A minibinder against a DUF4878 domain-containing protein from Comamonas

The surface that this 92-residue minibinder covers on its target, a DUF4878 domain-containing protein from Comamonas, is a helical face rich in methionine and alanine, bordered by strands that bear charged side chains. Nothing here has been assayed, and all structures and effects on binding are computed predictions.

Target sequence: MISRRTCLALGLAAGLSACFGSGPEATVKGFYAAVAAGDTDKAIGFLALQSVSANEMIMVKGKVQMMVAAGKTQIDANGGLQDVQIVSQQEQGEAALRVQLQVTFKNGKTDTDNMNLVKEKDGWKIRL

Starting binder sequence: SAFMKILEYFVASKEEDPFEAFEKAIREALKEEEKYDDSEKALIRKASLIVAILKKLGVSNEEFPKKAAEYVEKYRKEDSLEELEKEYEEVQ

Structure prediction before any mutation:
């Protein structure tokens, strides 16, 4: 049986699925794509930072810039980012999830990660 | 990856001192060191050396994240650990 979301799985730029729902998978794929591109501002957009004051935001942005630079370096060392998938998830109460990810690099190496997600007004965000 | 986990812990840290935040992040990552291969352990050692070097150089708390990012890029090759160790010895 062919899922309708299968024909929309073809991403354009970063190999991401063209089936961008408002769900958790779109958030984690978008975050990793931003890291792979070295795009700190875009990566920040996927983080749950609603409780961070304007004064704190300068330090947080610097930390995220360091994370993005290091992540991009590691992704490039593995030939680039191929895919990010949620392989399992657990509800953590109202509008919160813990997800397990499989990250696949273009050299065939895979890695796993875990993330906490919370749903905000404009979509799911990563709470580190 | 061990290095990404260190950085995730660092970003999430509530510690106001970024040197302490990064050192705590390294300690959190090391709780699972049995799961890491040699290349991952080398990345953890790089993180420790970067903190130690920047402390010796007197880098301010405000400049630490930028300077640390520069060191990550400067020593980005996986096999650059020996070069970083030499710099650490030079700043003693």
């Amino acid at each position: 049986m062919i899922s309708r979301r299968t024909c929309l799985a073809l991403g354009l730029a970063a190999g991401l699925s063209a089936c961008f729902g408002s769900g958790p998978e779109a958030t984690v794929k978008g975050f990793y794509a931003a890291v792979a591109a070295g795009d700190t501002d875009k990566a920040i957009g996927f983080l749950a930072l609603q409780s961070v004051s304007a004064n704190e935001m300068i330090m947080v942005k610097g930390k995220v810039q360091m994370m993005v630079a290091a992540g991009k370096t590691q992704i490039d060392a593995n030939g680039g980012l191929q895919d990010v998938q949620i392989v399992s998830q657990q509800e953590q109460g109202e509008a919160a999830l813990r997800v397990q990810l499989q990250v696949t690099f273009k050299n065939g190496k895979t890695d796993t990660d875990n993330m906490n997600l919370v749903k905000e007004k404009d979509g799911w965000k990563i709470r580190l | 990856s061990a290095f990404m986990k260190i950085l995730e812990y660092f970003v999430a840290s509530k510690e106001e001192d970024p040197f302490e935040a990064f050192e705590k992040a390294i300690r959190e990552a090391l709780k699972e060191e049995e799961k890491y291969d040699d290349s991952e352990k080398a990345l953890i050692r790089k993180a420790s050396l970067i903190v130690a070097i920047l402390k010796k150089l007197g880098v301010s708390n405000e400049e630490f994240p930028k300077k640390a990012a520069e060191y990550v890029e400067k020593y980005r090759k996986e096999d650059s650990l020996e070069e970083l160790e030499k710099e650490y010895e030079e700043v003693q």

The binder meets this surface mainly through its first and fourth helices. Each trial makes mutations in the baseline, the best binder so far.

Trial 1 combines p.Leu7Met, p.Glu8Met and p.Val72Ile and is predicted to strengthen binding. In the first helix, Met7 keeps the leucine's contacts with target Met66, Met67 and Ala70. Glu8 lies near the like charge of target Asp113, whereas Met8 rests against target Met67 and Leu128. In the fourth helix, Ile72 meets target Ala69 instead of Ala70. Binder Phe64 gains contact with target Met66, while binder Lys5 loses its salt bridge to target Asp113. Trading repulsion for nonpolar contact plausibly helps, though no mutation is isolated. All three enter the baseline.

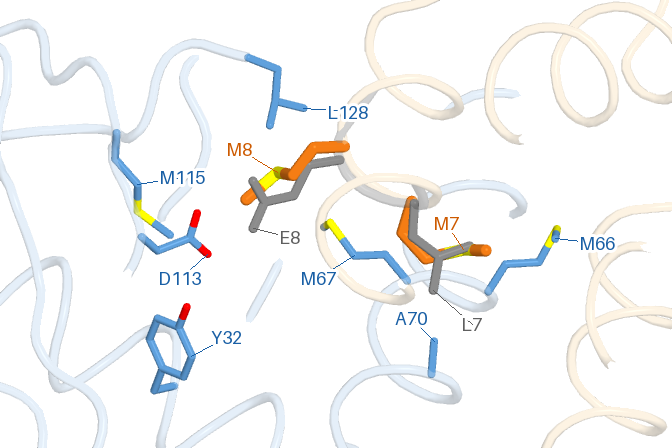
Mutations p.Leu7Met and p.Glu8Met near target Met66, Met67, Asp113 and Leu128, with old side chains gray, new ones orange and target residues blue. In every panel, a dashed line is a polar contact in that particular model; some don't hold up in repeat predictions, and the text doesn't count them.

Trial 2, p.Phe10Met, scores below the baseline. Methionine preserves this first-helix position's packing against target Lys63 and Met66, but the backbone hydrogen bond to Lys63 disappears, and binder Glu15 makes one instead. A flexible chain may fill the site less well than a flat ring.

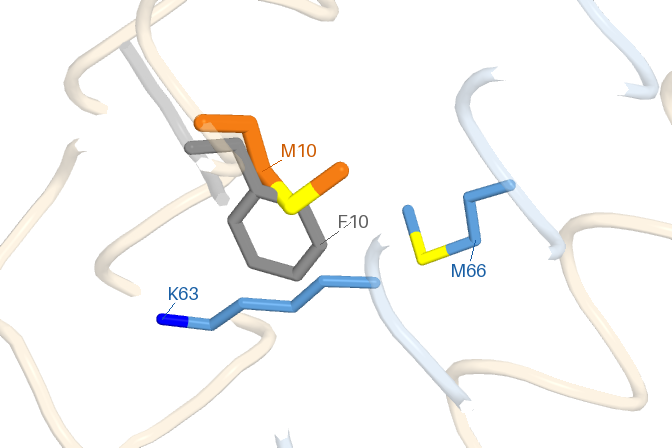
Mutation p.Phe10Met beside target Lys63 and Met66.

In trial 3, p.Phe64Asn brings a large predicted loss. Phe64 lies against target Met66, and with asparagine the binder cannot be placed reliably. A small amide is probably a poor substitute for that nonpolar surface.

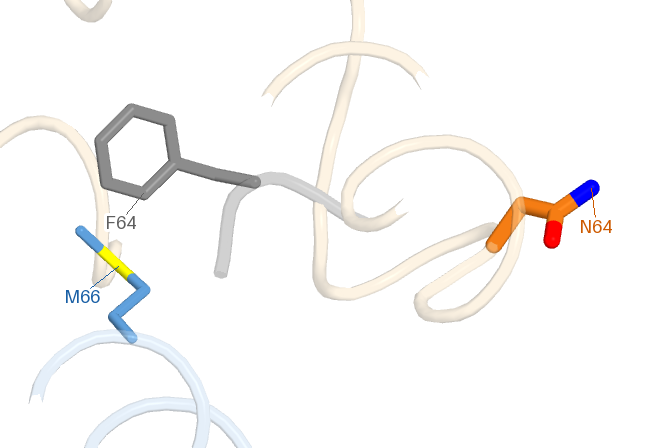
Mutation p.Phe64Asn, laid onto the earlier pose, beside target Met66.

Trial 4 introduces p.Phe3Tyr, p.Ser13Pro and p.Pro65Asn and scores far below the baseline. Beforehand, Phe3 touches target Ala70, loop residue Ser13 has a backbone hydrogen bond with target Lys63, and Pro65 covers target Gly62 and Met66. The variant has no dependable binding geometry. Adding one proline and removing another could disturb the backbone, but the causes cannot be separated.

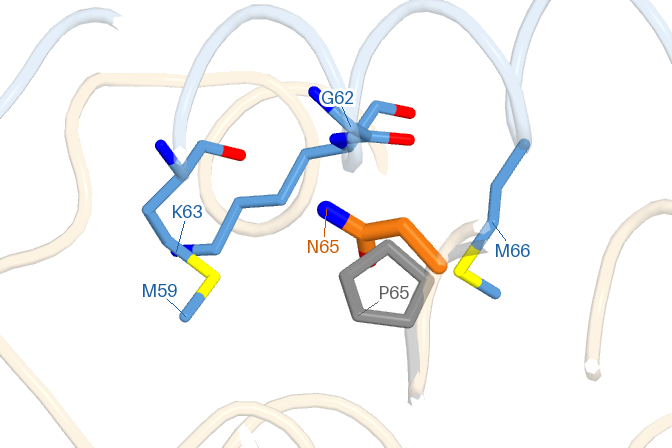
Mutation p.Pro65Asn, laid onto the earlier pose, near target Met59, Gly62 and Met66.

Trial 5 pairs p.Ser13Asp with p.Ala68Gln and is predicted to weaken binding greatly. The original residues contact target Lys63 and Met66, respectively, and the new complex is too uncertain to read. Glutamine may be too bulky where the fourth helix passes Met66, though the loop mutation could also be responsible.

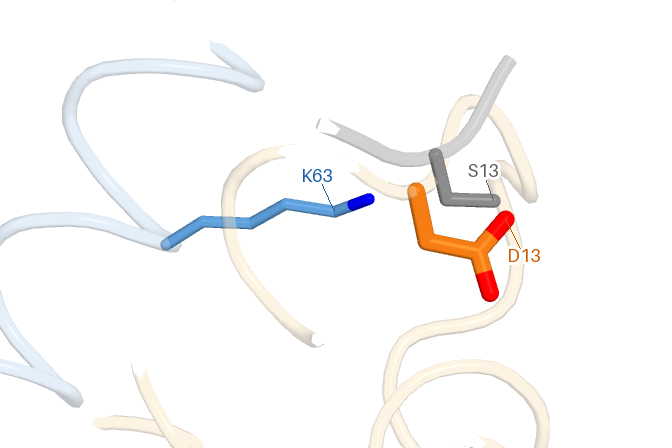
Mutation p.Ser13Asp beside target Lys63.

With p.Phe3Ser, p.Phe64Tyr and p.Ala69Ile, trial 6 is inferior by the score. Tyr64 still meets target Met66, and Ile69 adds target Ala69 to that position's contacts with Gln65 and Met66. Ser3, however, only grazes target Ala70 and Gln74, and binder Phe22 leaves Met66. The lost packing may outweigh the added contact.

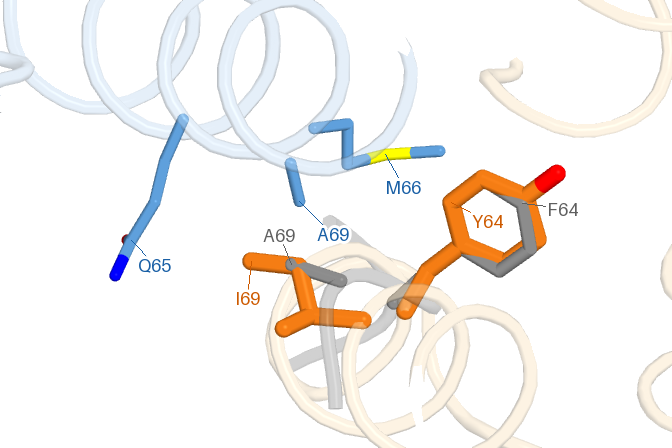
Mutations p.Ala69Ile and p.Phe64Tyr near target Gln65, Met66 and Ala69.

Trial 7 makes p.Phe3Tyr alone, for a predicted gain. The first-helix ring stays on target Ala70 and now reaches Thr73. Binder Glu40 gains a hydrogen bond to target Gln74, while binder Ser13 loses its bond to target Lys63. A hydroxyl-tipped ring seems to suit this boundary between nonpolar and polar surface, and Tyr3 joins the baseline.

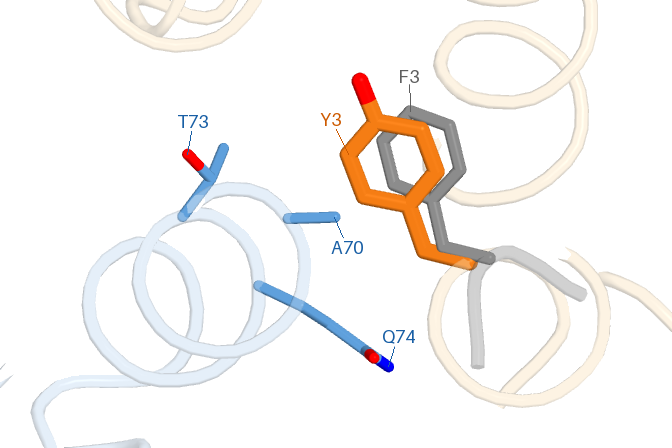
Mutation p.Phe3Tyr beside target Ala70, Thr73 and Gln74.

Trial 8, comprising p.Met8Phe, p.Asp37Lys and p.Ile72Met, is predicted to diminish binding sharply. Met8 now lies on target Met115 and Leu128, and phenylalanine adds Phe31 and Met67. The charge reversal at loop position 37 replaces a salt bridge to target Lys109 with a hydrogen bond to the backbone of target Thr110. Met72 keeps target Ala70 but loses Ala69, and binder Glu40 leaves target Gln74 for the like charge of Asp111. Poorer electrostatics may contribute, despite the wider packing of Phe8.

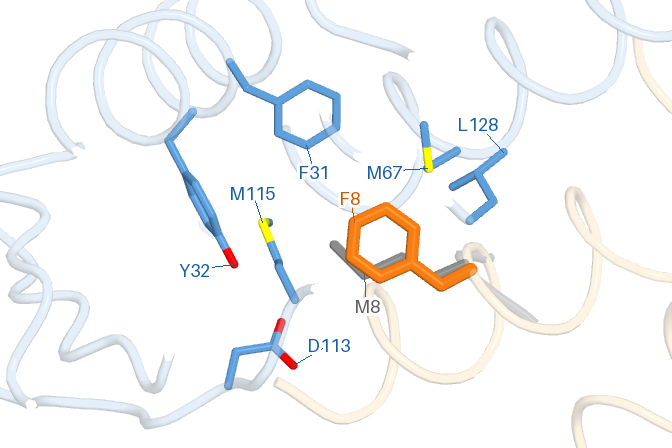
Mutation p.Met8Phe among target Phe31, Met67, Met115 and Leu128.

In trial 9, p.Ser1Asn and p.Phe10Asp give a large predicted loss. At the binder's amino terminus, Asn1 retains the backbone hydrogen bond with target Asp111 but loses serine's bond to Gln74. Asp10 forms a salt bridge with target Lys63 yet gives up Met66, and binder Val11 loses target Met67. The new ion pair apparently cannot repay these losses.

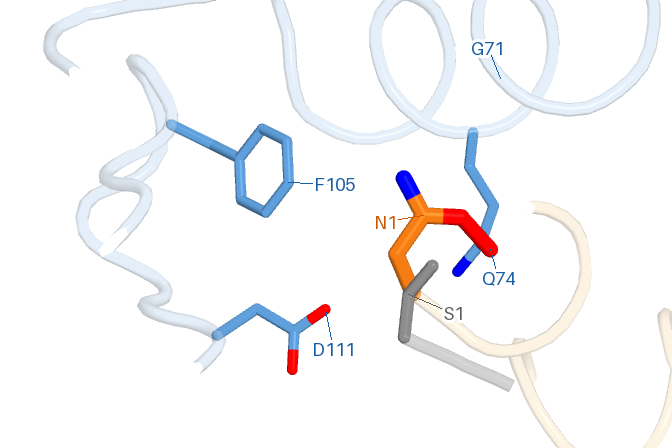
Mutation p.Ser1Asn near target Gly71, Gln74, Phe105 and Asp111.

Trial 10 joins p.Phe64Gln to p.Glu73Pro and scores far below the baseline. The original fourth-helix residues touch target Met66 and Ala69, respectively, and the variant yields no trustworthy placement. An amide at position 64 echoes trial 3, and proline may also disrupt the helix.

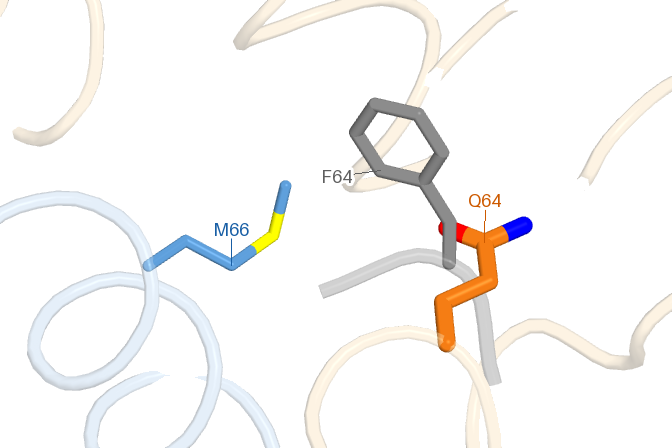
Mutation p.Phe64Gln beside target Met66.

Trial 11, p.Lys77Ala, scores about level with the baseline. Neither side chain at this loop position makes lasting contact with the target, and the lysine is kept.

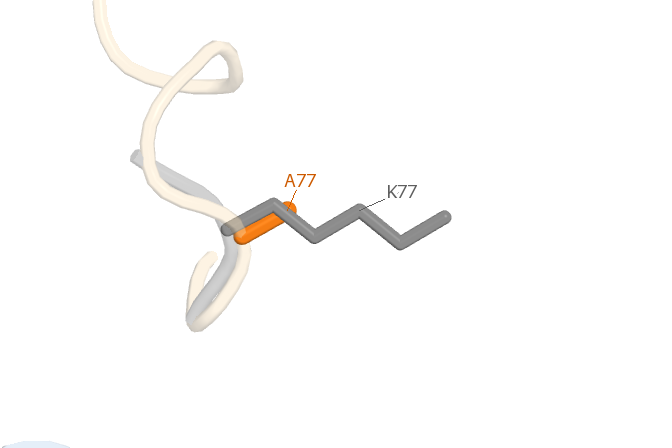
Mutation p.Lys77Ala, with no target residue close enough to draw.

In trial 12, p.Phe10Gln is predicted to weaken binding. Glutamine keeps the contacts with target Lys63 and adds a hydrogen bond to its backbone, but no longer covers Met66. The salt bridge from binder Asp37 to target Lys109 also goes. Since methionine keeps Met66 and still falls short, the ring's shape probably matters as well as its nonpolar character.

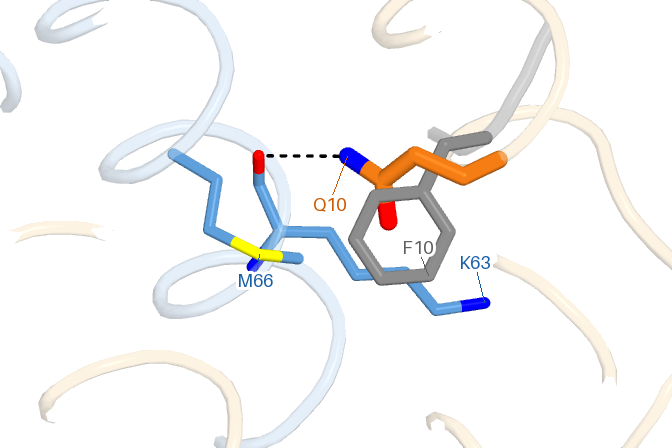
Mutation p.Phe10Gln beside target Lys63 and Met66.

Trial 13 carries p.Tyr3Glu and p.Ala68Ile and is far inferior by the score. Glu3 holds target Ala70 but loses Thr73, and Ile68, although larger than alanine, merely brushes target Met66. The binder shifts, breaking polar links to target Gln74, Lys109 and Asp111 and bringing its Lys5 near the like charge of target Arg98. Crowding at position 68, loss of the ring, or both could drive the movement.

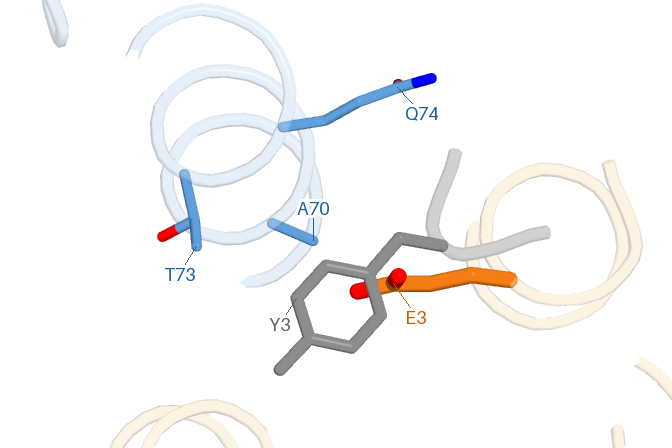
Mutation p.Tyr3Glu beside target Ala70, Thr73 and Gln74.

Trial 14 combines p.Met4Phe and p.Ile72Val, for a large predicted loss. In the first helix, Phe4 keeps target Phe31 and Met67 and exchanges Gly71 for Tyr32. Val72 loses target Ala70, binder Phe64 and Pro65 leave target Met66, and binder Tyr3 leaves target Thr73. A rigid ring and a shorter branch together may seat the helices less well.

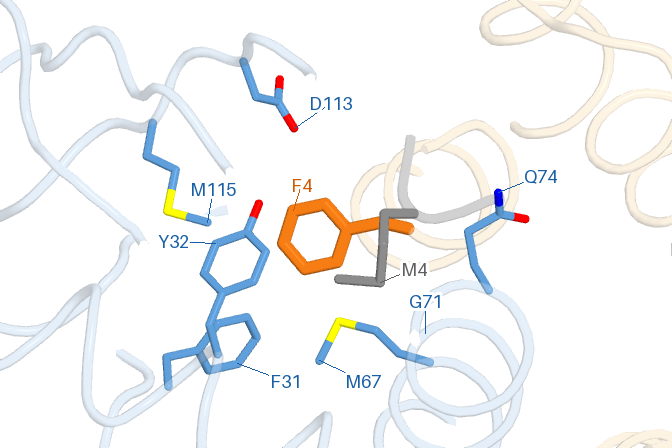
Mutation p.Met4Phe among target Phe31, Tyr32, Met67 and Gly71.

With p.Lys5Leu, p.Met7Phe and p.Arg76Lys, trial 15 is predicted to diminish binding greatly. Leu5 loses a glancing contact with target Asp113, and Phe7 retains target Met67 and Ala70 but not Met66. Arg76 has a salt bridge to target Asp76, albeit near the like charge of Lys72, whereas the new lysine only skims target Phe105 and Lys109. Either the lost packing or the lost bridge could matter.

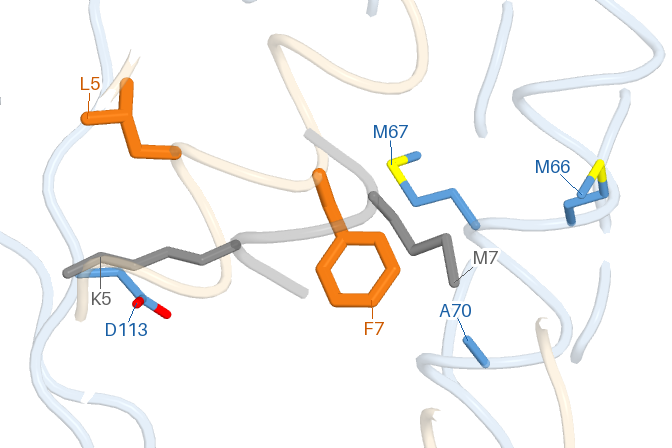
Mutations p.Met7Phe and p.Lys5Leu near target Met66, Met67, Ala70 and Asp113.

Trial 16, p.Leu43Ala, scores far below the baseline. This third-helix leucine has only faint contact with target Thr73 and Gln74, and alanine has no steady contact, a difference that hardly explains the result. Binder Tyr3, Asp37 and Glu40 also lose target Thr73, Lys109 and Gln74, respectively, suggesting that the leucine supports them.

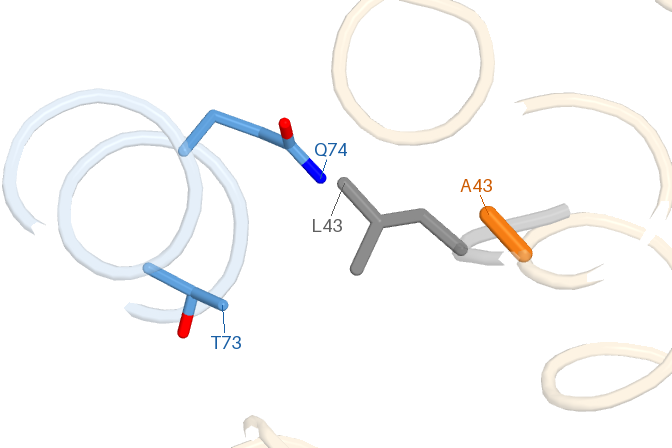
Mutation p.Leu43Ala near target Thr73 and Gln74.

Trial 17 pairs p.Phe22Leu with p.Ala68Gly and is predicted to boost binding greatly. Both positions, in the second and fourth helices, go from packing against target Met66 to scarcely reaching it. Binder Ile72 now meets that methionine, while binder Glu73 loses target Ala69. The smaller residues may give Met66 room to settle between the helices, although neither can be credited alone. Both enter the baseline.

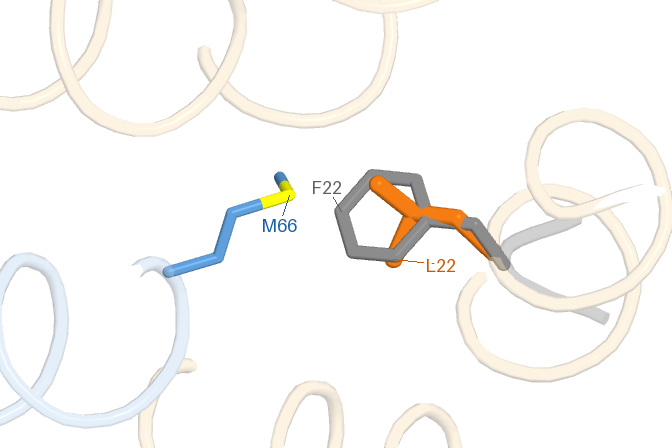
Mutation p.Phe22Leu beside target Met66.

In trial 18, p.Glu32His and p.Glu90Lys leave predicted binding essentially unchanged. These second- and fifth-helix positions have no stable target contact before or after. Binder Arg76 comes near the like charge of target Lys72 without evident cost, and neither mutation is retained.

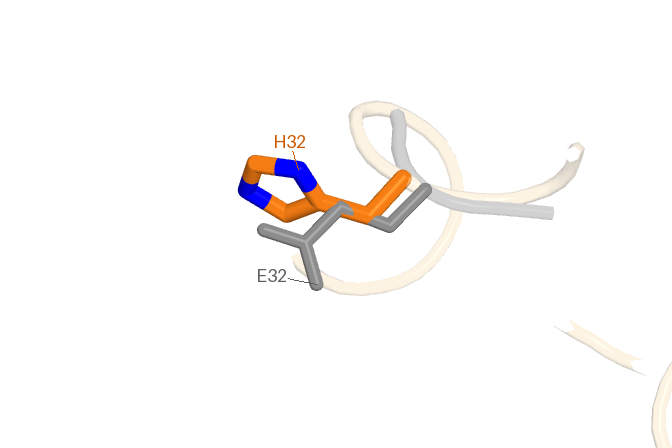
Mutation p.Glu32His, with no target residue close enough to draw.

The best design overall comes from trial 17 and carries p.Phe3Tyr, p.Leu7Met, p.Glu8Met, p.Phe22Leu, p.Ala68Gly and p.Val72Ile. It scores far above the starting binder, and its interface is predicted with confidence.

Final binder sequence: SAYMKIMMYFVASKEEDPFEALEKAIREALKEEEKYDDSEKALIRKASLIVAILKKLGVSNEEFPKKGAEYIEKYRKEDSLEELEKEYEEVQ

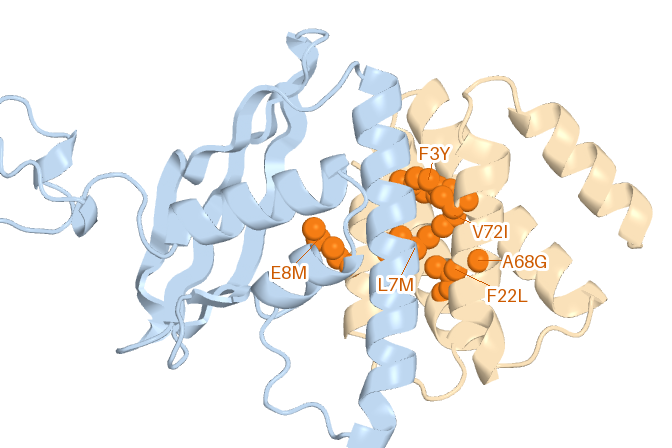
The whole final complex, with the target pale blue, the binder pale orange and side chains that differ from the start as orange spheres.

The predictions favor a closely fitted nonpolar face around target Met66, Met67 and Ala70. On the binder's first helix, this means tyrosine at position 3 and phenylalanine at 10, both supported by single mutations. Flexible methionines at 4, 7 and 8, supported only by combined mutations, complete that face with Val11 and Ala12. The binder's fourth helix contributes a ring at 64 and nonpolar Pro65, Ala69 and Ile72, with Gly68 favored in combination with Leu22. Binder Leu43 appears worth keeping as a support, as do the hydrogen bonds of Ser1.

The predictions disfavor replacing the binder's Phe10, putting an amide at 64 or trimming Leu43. Less certainly, they disfavor rings at 4, 7 or 8, bulk at 68, new prolines at 13 or 73, and an acidic side chain facing target Asp113.